Editing an antibody Fv against a CutA homolog

The target is a CutA homolog from Pancrustacea: MSNGQDTRAVFVTAPSTEVAQTLAQACVNIIPGLTSVYEWEGKVQSDSESLLMIKTSDSKLSKLSEWVVQNHPYDVPEVIALPIQGGSESYINWIKETLKKAPIVKE

The starting Fv, numbered sequentially along each chain, is: VH: EVQLVESGGGLVQPGGSLRLSCAASEFTVSSYFMSWVRQAPGKGLEWVSVIYKSGSSLYADSVKGRFTISRDSSKNTLYLQMNSLRAEDTAVYYCARVYFRIGFAYWGQGTLVTVSS VL: DIQMTQPPSPLFASVGDRVTITCRASQSISDKLAWYQQKPGKAPKLLIYKASTLRSGVPSRFSGSGSETEFTLTISSLQPDDFATYYCQQNYSLLATFGQGTKVEIK

In silico complex, binder last:
Amino acid sequence: MSNGQDTRAVFVTAPSTEVAQTLAQACVNIIPGLTSVYEWEGKVQSDSESLLMIKTSDSKLSKLSEWVVQNHPYDVPEVIALPIQGGSESYINWIKETLKKAPIVKE
Amino acid sequence: EVQLVESGGGLVQPGGSLRLSCAASEFTVSSYFMSWVRQAPGKGLEWVSVIYKSGSSLYADSVKGRFTISRDSSKNTLYLQMNSLRAEDTAVYYCARVYFRIGFAYWGQGTLVTVSS
Amino acid sequence: DIQMTQPPSPLFASVGDRVTITCRASQSISDKLAWYQQKPGKAPKLLIYKASTLRSGVPSRFSGSGSETEFTLTISSLQPDDFATYYCQQNYSLLATFGQGTKVEIK
Repeated sequence: MSNGQDTRAVFVTAPSTEVAQTLAQACVNIIPGLTSVYEWEGKVQSDSESLLMIKTSDSKLSKLSEWVVQNHPYDVPEVIALPIQGGSESYINWIKETLKKAPIVKE
Repeated sequence: EVQLVESGGGLVQPGGSLRLSCAASEFTVSSYFMSWVRQAPGKGLEWVSVIYKSGSSLYADSVKGRFTISRDSSKNTLYLQMNSLRAEDTAVYYCARVYFRIGFAYWGQGTLVTVSS
Repeated sequence: DIQMTQPPSPLFASVGDRVTITCRASQSISDKLAWYQQKPGKAPKLLIYKASTLRSGVPSRFSGSGSETEFTLTISSLQPDDFATYYCQQNYSLLATFGQGTKVEIK
């Protein structure tokens, strides 16, 4: 297993799969069928959403996060990142090579 | 309270140009997606354009290449530059603040654009 | 584009009637549907979002239901203030689209 300490898994929620596509970067999974449950004003709320799991490097994390926030239709988008503790060597290397080729997202 | 006030409408000849303004109060325009929506006389609502918080934009096919949405954060104002105007662009133009959990919760009162020879 | 279809206008009704307005989407839009009321010379007013959530300050006689492709706005007991045109609008896509509107007129 390769050490993935310089890579990050970034989780972003989106209102729909179509909006998630507009936020997608080079290394992303889009997971439909997310139910977001939370309490607001004393009542339990339930939203149908989609989840993005973006794989990026530590060095690109801040710029990616800022870009997502600025291009996300929510007032306060959900953007959180976790370190990738490890993974198969070929997949971790693939992430790194893909990030070298991928442009910063443009419209 | 949130307010949006459109201005700049008027009578213009086909092929002409016009710039609409939407002055916002009680919120910062660059902190939200903002849209223009129009309504031809006696017709339904038609979405025109949206500007992202980033400044990127999308347009309806009917106006793409002719209209440009923009903003000036120092004046807290949204703009719609309309070029190569056609008779079918005659409408009341509304600006609206976009919130995807809710939709278009805040609208201005509109400004009328008439494109006529 | 996601096409939104409403029944032909006008819909004739009397004060006290139960009024139902339908809206069909050309593809599944989950619960990402809003309803607006518009009176002549006025801007549209948001009534319902997320298909069934009533906006604060909207009378409880208004309700919304449906998901995916079929949606319904119901006025349980029509009041004089409710004679207006009603629009549905999808916000599943950043390319928002409206139905053509359904005008509720006095019988």

Every structure and binding effect described here is a computed prediction, not a measurement.

Variant 1. Heavy F100G, in CDR-H3, is predicted to improve binding over the starting design. Heavy Phe100 rests against target Pro73, whereas glycine forms a backbone-to-backbone hydrogen bond with it. Light Leu94 meanwhile loses contact with target Thr22. The gain may come from the new main-chain bond more than from a small residue as such. This variant becomes the template, the best design so far, on which further edits are made.

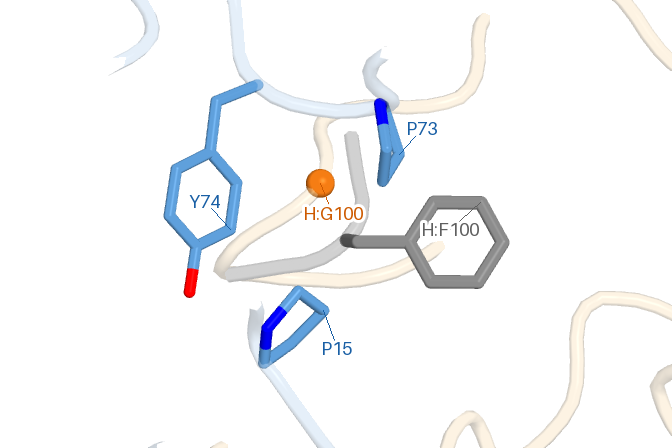
Heavy F100G near target Pro15, Pro73 and Tyr74, with the old residue gray, the new one orange and the target's residues blue. Each close-up shows one of several predicted models, with close polar atoms joined by dashes; a bond that most other predictions lack is treated as absent in the text.

Variant 2. Swapping in heavy F33L, in CDR-H1, is expected to leave the Fv a far weaker binder. Heavy Phe33 lies against target Asn71, His72 and Pro73, where a helix runs into a loop. With leucine, the complex cannot be modelled reliably. Leucine is also hydrophobic, so the likely lesson is that this patch needs the broad, flat face of the ring.

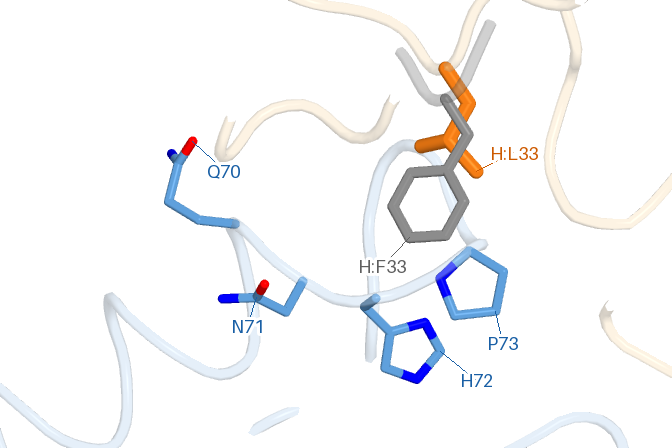
Heavy F33L beside target Gln70, Asn71, His72 and Pro73.

Variant 3. Against the template, the variant with heavy Y32S, F33R and K53V and light K32R loses badly on predicted affinity. In the template, heavy Tyr32 meets target Asp75, heavy Phe33 covers target Asn71 to Pro73, and both lysines donate hydrogen bonds to the target's backbone. No dependable pose emerges once they are replaced. Losing heavy Phe33 is a plausible cause, given variant 2, but the edits cannot be separated.

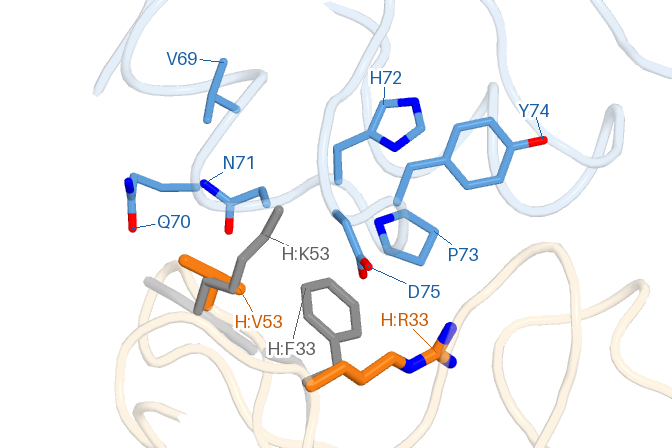
Heavy F33R and K53V, laid onto the template's pose, with target Val69 through Asp75.

Variant 4. In terms of modelled binding, heavy S54T, in CDR-H2, makes the Fv far inferior to the template. Heavy Ser54 sits against target Gln70, bonds to it backbone to backbone, and hydrogen-bonds to target Asn71. Threonine keeps the hydroxyl, but its added methyl may not fit so close to the helix. The variant has no trustworthy structure to confirm this.

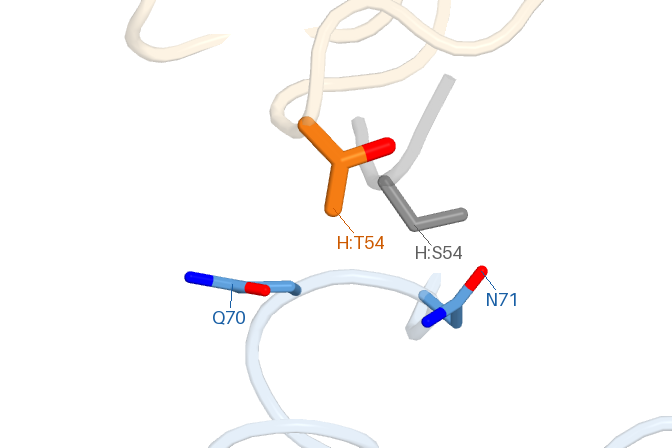
Heavy S54T with target Gln70 and Asn71.

Variant 5. It seems that heavy Y99D, placed in the template's CDR-H3, is favorable to predicted binding. Heavy Tyr99 leans on target Asp75, while the new aspartate makes no lasting contact with the target. The contacts do not explain the gain. The edit is carried forward in the new template, alongside heavy F100G.

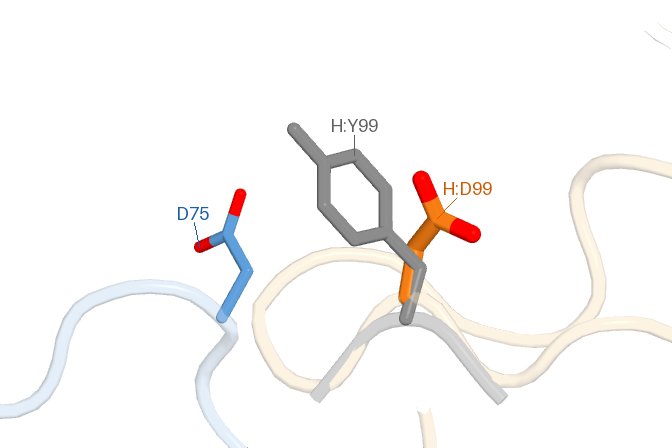
Heavy Y99D near target Asp75.

Variant 6. Heavy Y32H, in CDR-H1, probably makes little difference to computed binding. Heavy Tyr32 now only grazes target Asp75, and histidine forms a hydrogen bond with it. Light Lys50 also settles against target Asp47, but heavy Asp99 comes close to target Asp75. Repulsion between those acids may offset the added contacts. The template is unchanged.

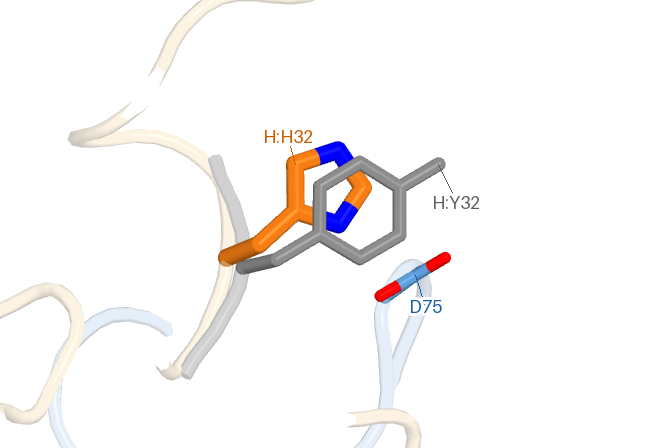
Heavy Y32H beside target Asp75.

Variant 7. Swapping in heavy Y52E, S54T and R101K with light Y49R is predicted to leave a much weaker binder. In the template, heavy Tyr52 touches target Asn71, and heavy Arg101 lies on target Tyr74 while forming salt bridges with target Asp47 and Glu49. Light Tyr49, in the framework, has no stable target contact. The variant cannot be placed with confidence. Heavy S54T was very damaging alone, so this result says little about the other edits.

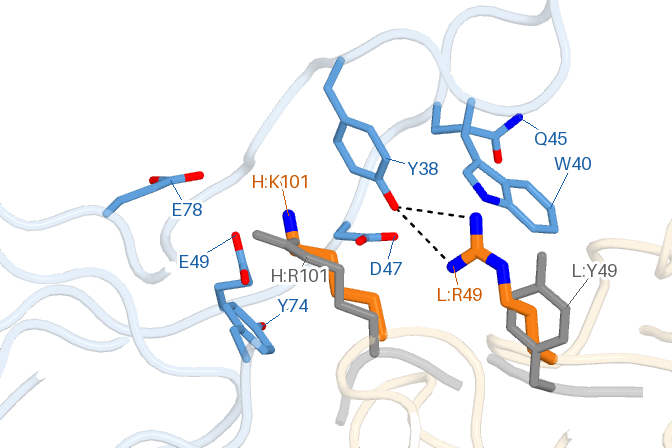
Heavy R101K and light Y49R, with target residues including Asp47, Glu49 and Tyr74.

Variant 8. Against the template, the heavy K53A variant loses on predicted affinity. From CDR-H2, heavy Lys53 hydrogen-bonds to the backbone of target Val69, His72 and Tyr74, and its own backbone bonds to that of target Gln70. Alanine keeps only the packing against Gln70. A lysine's charged tip suits the carbonyls exposed at a helix end, and alanine presumably suffers because it has neither the reach nor the donor group.

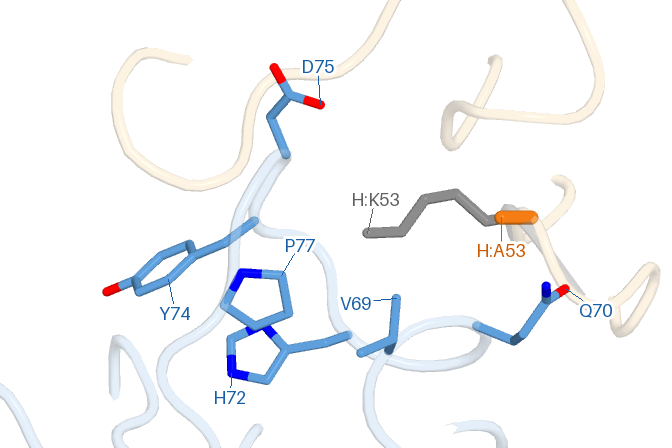
Heavy K53A, with target residues including Val69, Gln70, His72 and Tyr74.

Variant 9. For predicted binding, heavy Y52F, in CDR-H2, puts the Fv about on par with the template. Either ring rests on target Asn71, which suggests that the tyrosine hydroxyl contributes little here. The template keeps its tyrosine.

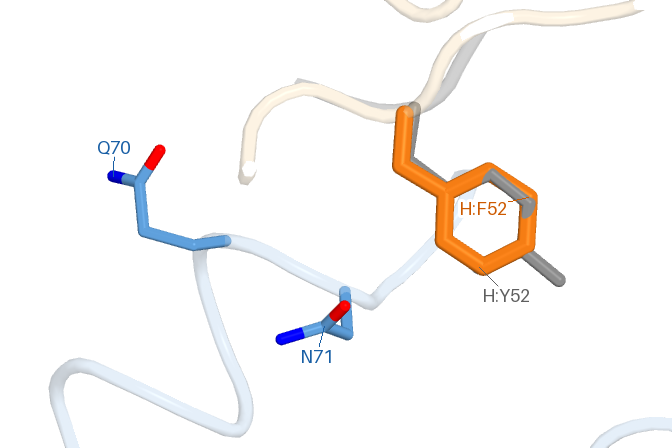
Heavy Y52F next to target Gln70 and Asn71.

Variant 10. Light S30V, placed in the template's CDR-L1, seems inconsequential for modelled binding. Serine and valine both just brush target Ser48. Elsewhere, heavy Arg101 gains a hydrogen bond to target Tyr38, and light Lys32 loses its packing against target Pro15. Light position 30 appears too peripheral for the change in polarity to matter, and the edit is not adopted here.

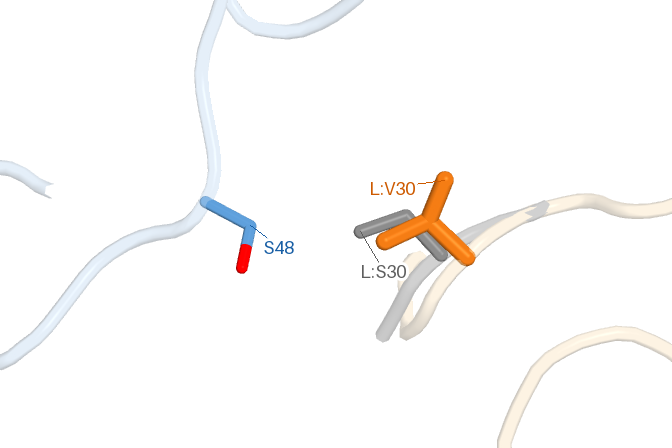
Light S30V near target Ser48.

Variant 11. Heavy Y32H, Y52K and G100F, together with light S30V, are predicted to improve binding. Heavy His32 hydrogen-bonds to target Asp75, which tyrosine only grazed. Heavy Lys52 preserves the contact with target Asn71 and adds a salt bridge to target Glu107. Heavy Gly100 by now only skims target Pro73 and Tyr74, whereas phenylalanine nestles among target Pro15, Val19, Pro73 and Tyr74. It also makes the backbone bond to Pro73 that the starting phenylalanine lacked. Light Val30 remains marginal at target Ser48.

The neighbors respond too. Heavy Asp99 now meets target Tyr74 and bonds to the backbone of target Asp75, though the like charges lie close, and heavy Arg101 loses its salt bridge to target Glu49. Phenylalanine may fit better in these altered surroundings, but no single edit can take the credit. All four pass into the new template.

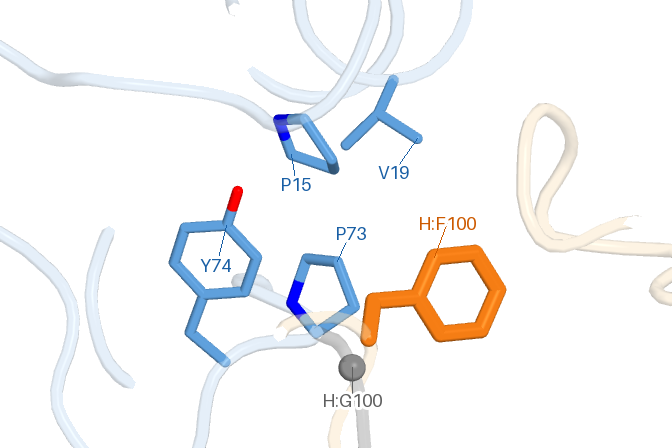
Heavy G100F among target Pro15, Val19, Pro73 and Tyr74.

Variant 12. Swapping in heavy S54P is expected to leave a far weaker binder. Proline still touches target Gln70 but lacks serine's hydrogen bonds to Gln70 and Asn71. Heavy Asp99 also loses its packing against target Tyr74 and its bond to target Asp75. Proline has neither a backbone NH nor a hydroxyl, so it is probably a poor match for this close, polar contact.

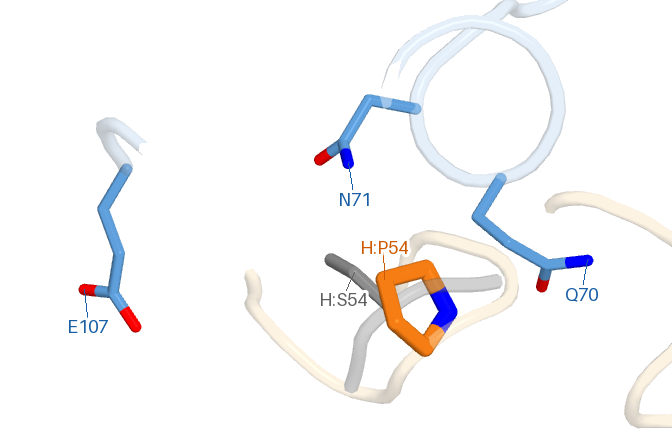
Heavy S54P with target Gln70, Asn71 and Glu107.

Variant 13. Against the template, the heavy S54M variant loses heavily on computed affinity. Methionine retains the backbone bond to target Gln70 and spreads over target Trp67, Gln70 and Asn71. However, serine's hydrogen bond to Asn71 disappears, and heavy Phe100 comes away from target Pro15. Extra packing apparently cannot replace a side chain that is both small and polar.

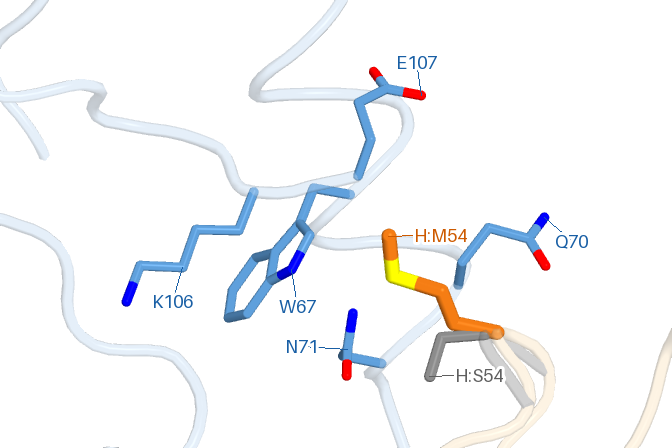
Heavy S54M, with target residues including Trp67, Gln70 and Asn71.

Variant 14. In terms of predicted binding, heavy F33Y and S54T with light D31Y and Y92T make the Fv far inferior to the template. The original heavy residues hold the target from Gln70 to Pro73. Light Asp31 hardly reaches target Ser48, while light Tyr92, in CDR-L3, lies against target Ser16 and Glu18 and bonds to Ser16 through its own backbone. The variant's binding geometry is uncertain. Heavy S54T could account for the loss, leaving the other edits unjudged.

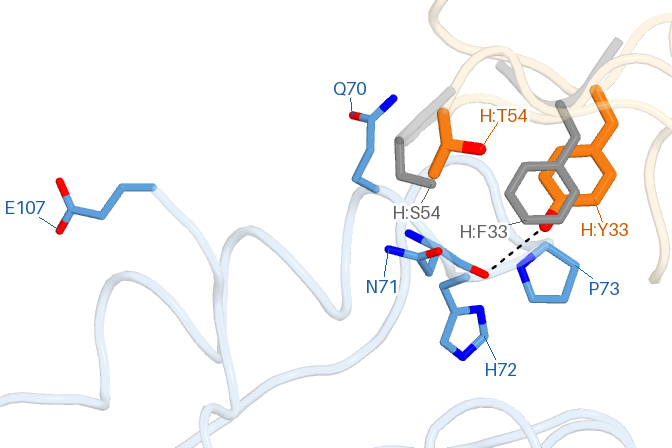
Heavy F33Y and S54T, with target Gln70 through Pro73 and Glu107.

Variant 15. It seems that heavy S56P, placed in the template's CDR-H2, is highly unfavorable to computed binding. Heavy Ser56 makes only glancing contact with target Glu107, and proline makes none that persists. Beyond the edit, heavy Ser54 loses its hydrogen bond to target Asn71, and heavy Phe100 loses contact with target Pro15. Proline restricts the backbone, so it may distort the loop that presents Ser54.

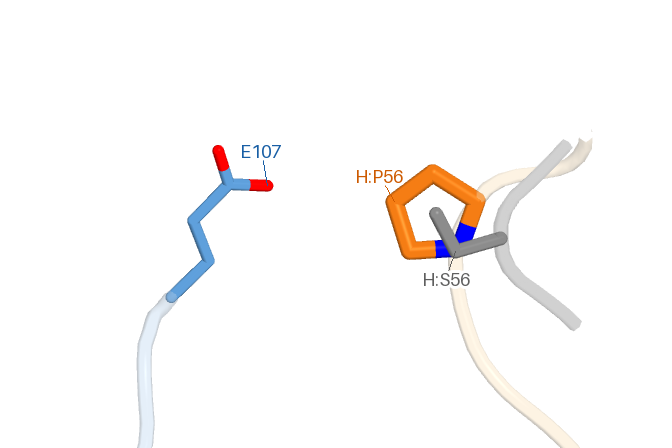
Heavy S56P near target Glu107.

Variant 16. Heavy K53T, S54L and S56Y with light S56R are predicted to impair binding severely. Heavy Lys53 and Ser54 supply the template's hydrogen bonds around the target's helix end. Heavy Ser56 is peripheral, and light Ser56, in CDR-L2, has no consistent target contact. No reliable complex is obtained. The loss agrees with the single edits at heavy positions 53 and 54, though it cannot be assigned to either.

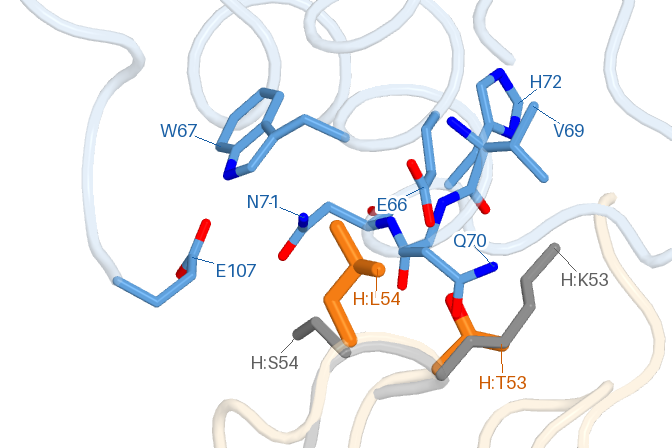
Heavy K53T and S54L, laid onto the template's pose, with target residues including Val69 through His72.

Variant 17. Swapping in heavy R97Y and V98R with light V30S and S56K is expected to leave a much weaker binder. In CDR-H3, heavy Tyr97 hydrogen-bonds to target Asp75, which arginine only brushed, while heavy Arg98 loses valine's faint contact with target Pro73 and Asp75. Contacts at the edited light positions are unchanged. Heavy Asp99 loses its packing against target Tyr74 and Asp75 and its bond to the Asp75 backbone. The edits may disturb the base of CDR-H3, costing more than the new bond returns.

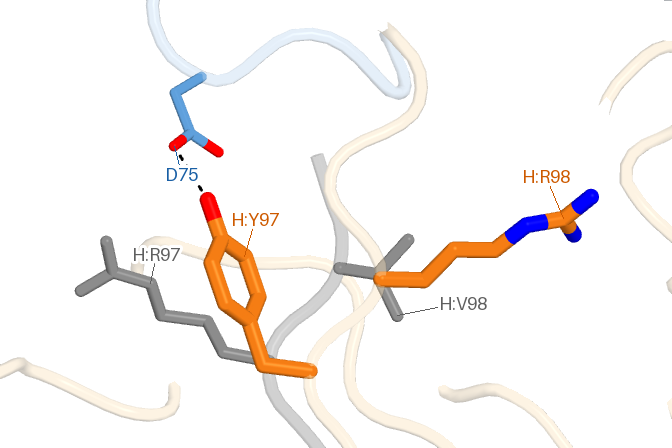
Heavy R97Y and V98R near target Asp75.

The best design overall is variant 11, which is predicted to bind far better than the start and has a confidently modelled interface. It carries heavy Y32H, Y52K and Y99D and light S30V, with heavy position 100 back at phenylalanine.

Its sequence is: VH: EVQLVESGGGLVQPGGSLRLSCAASEFTVSSHFMSWVRQAPGKGLEWVSVIKKSGSSLYADSVKGRFTISRDSSKNTLYLQMNSLRAEDTAVYYCARVDFRIGFAYWGQGTLVTVSS VL: DIQMTQPPSPLFASVGDRVTITCRASQSIVDKLAWYQQKPGKAPKLLIYKASTLRSGVPSRFSGSGSETEFTLTISSLQPDDFATYYCQQNYSLLATFGQGTKVEIK

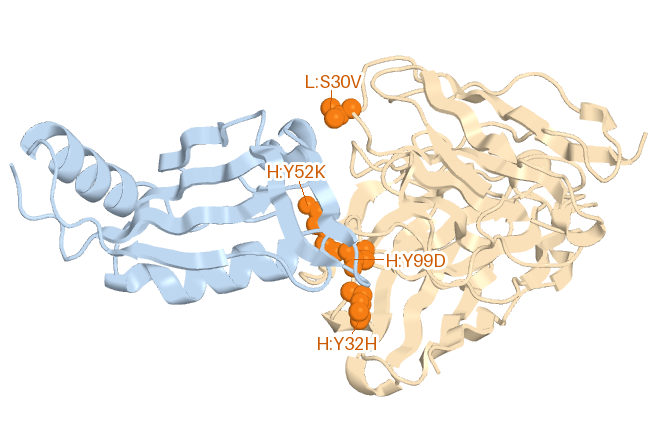
The whole final complex, with the target pale blue, the binder pale orange and the side chains that differ from the start as orange spheres.

The predictions favor a precise fit to the target's helix end and adjoining loop, from Val69 to Asp75. They call for phenylalanine's flat ring at heavy 33, lysine's long hydrogen-bond donor at heavy 53, and small, polar serine at heavy 54. At heavy 100, both favored changes bring a backbone bond to target Pro73, and phenylalanine in the final setting also fills a largely hydrophobic patch. Aspartate is preferred to tyrosine at heavy 99, for unclear reasons. Heavy 32, heavy 52 and light 30 are more tolerant, and histidine, lysine and valine there show a predicted benefit only as part of a combination.

Around this core, heavy Arg101 lies on target Tyr74, light Lys32 bonds to the backbone of target Pro15 and Ser48, and light Lys50 pairs with target Asp47. Light Tyr92, Ser93 and Leu94 offer aromatic, polar and aliphatic contacts along target Ser16 to Thr22. None of these supporting residues is tested alone. The predictions argue against shortening heavy Lys53, trading away the ring of heavy Phe33, enlarging heavy Ser54, or placing proline at heavy 54 or 56, and they suggest caution at the base of CDR-H3.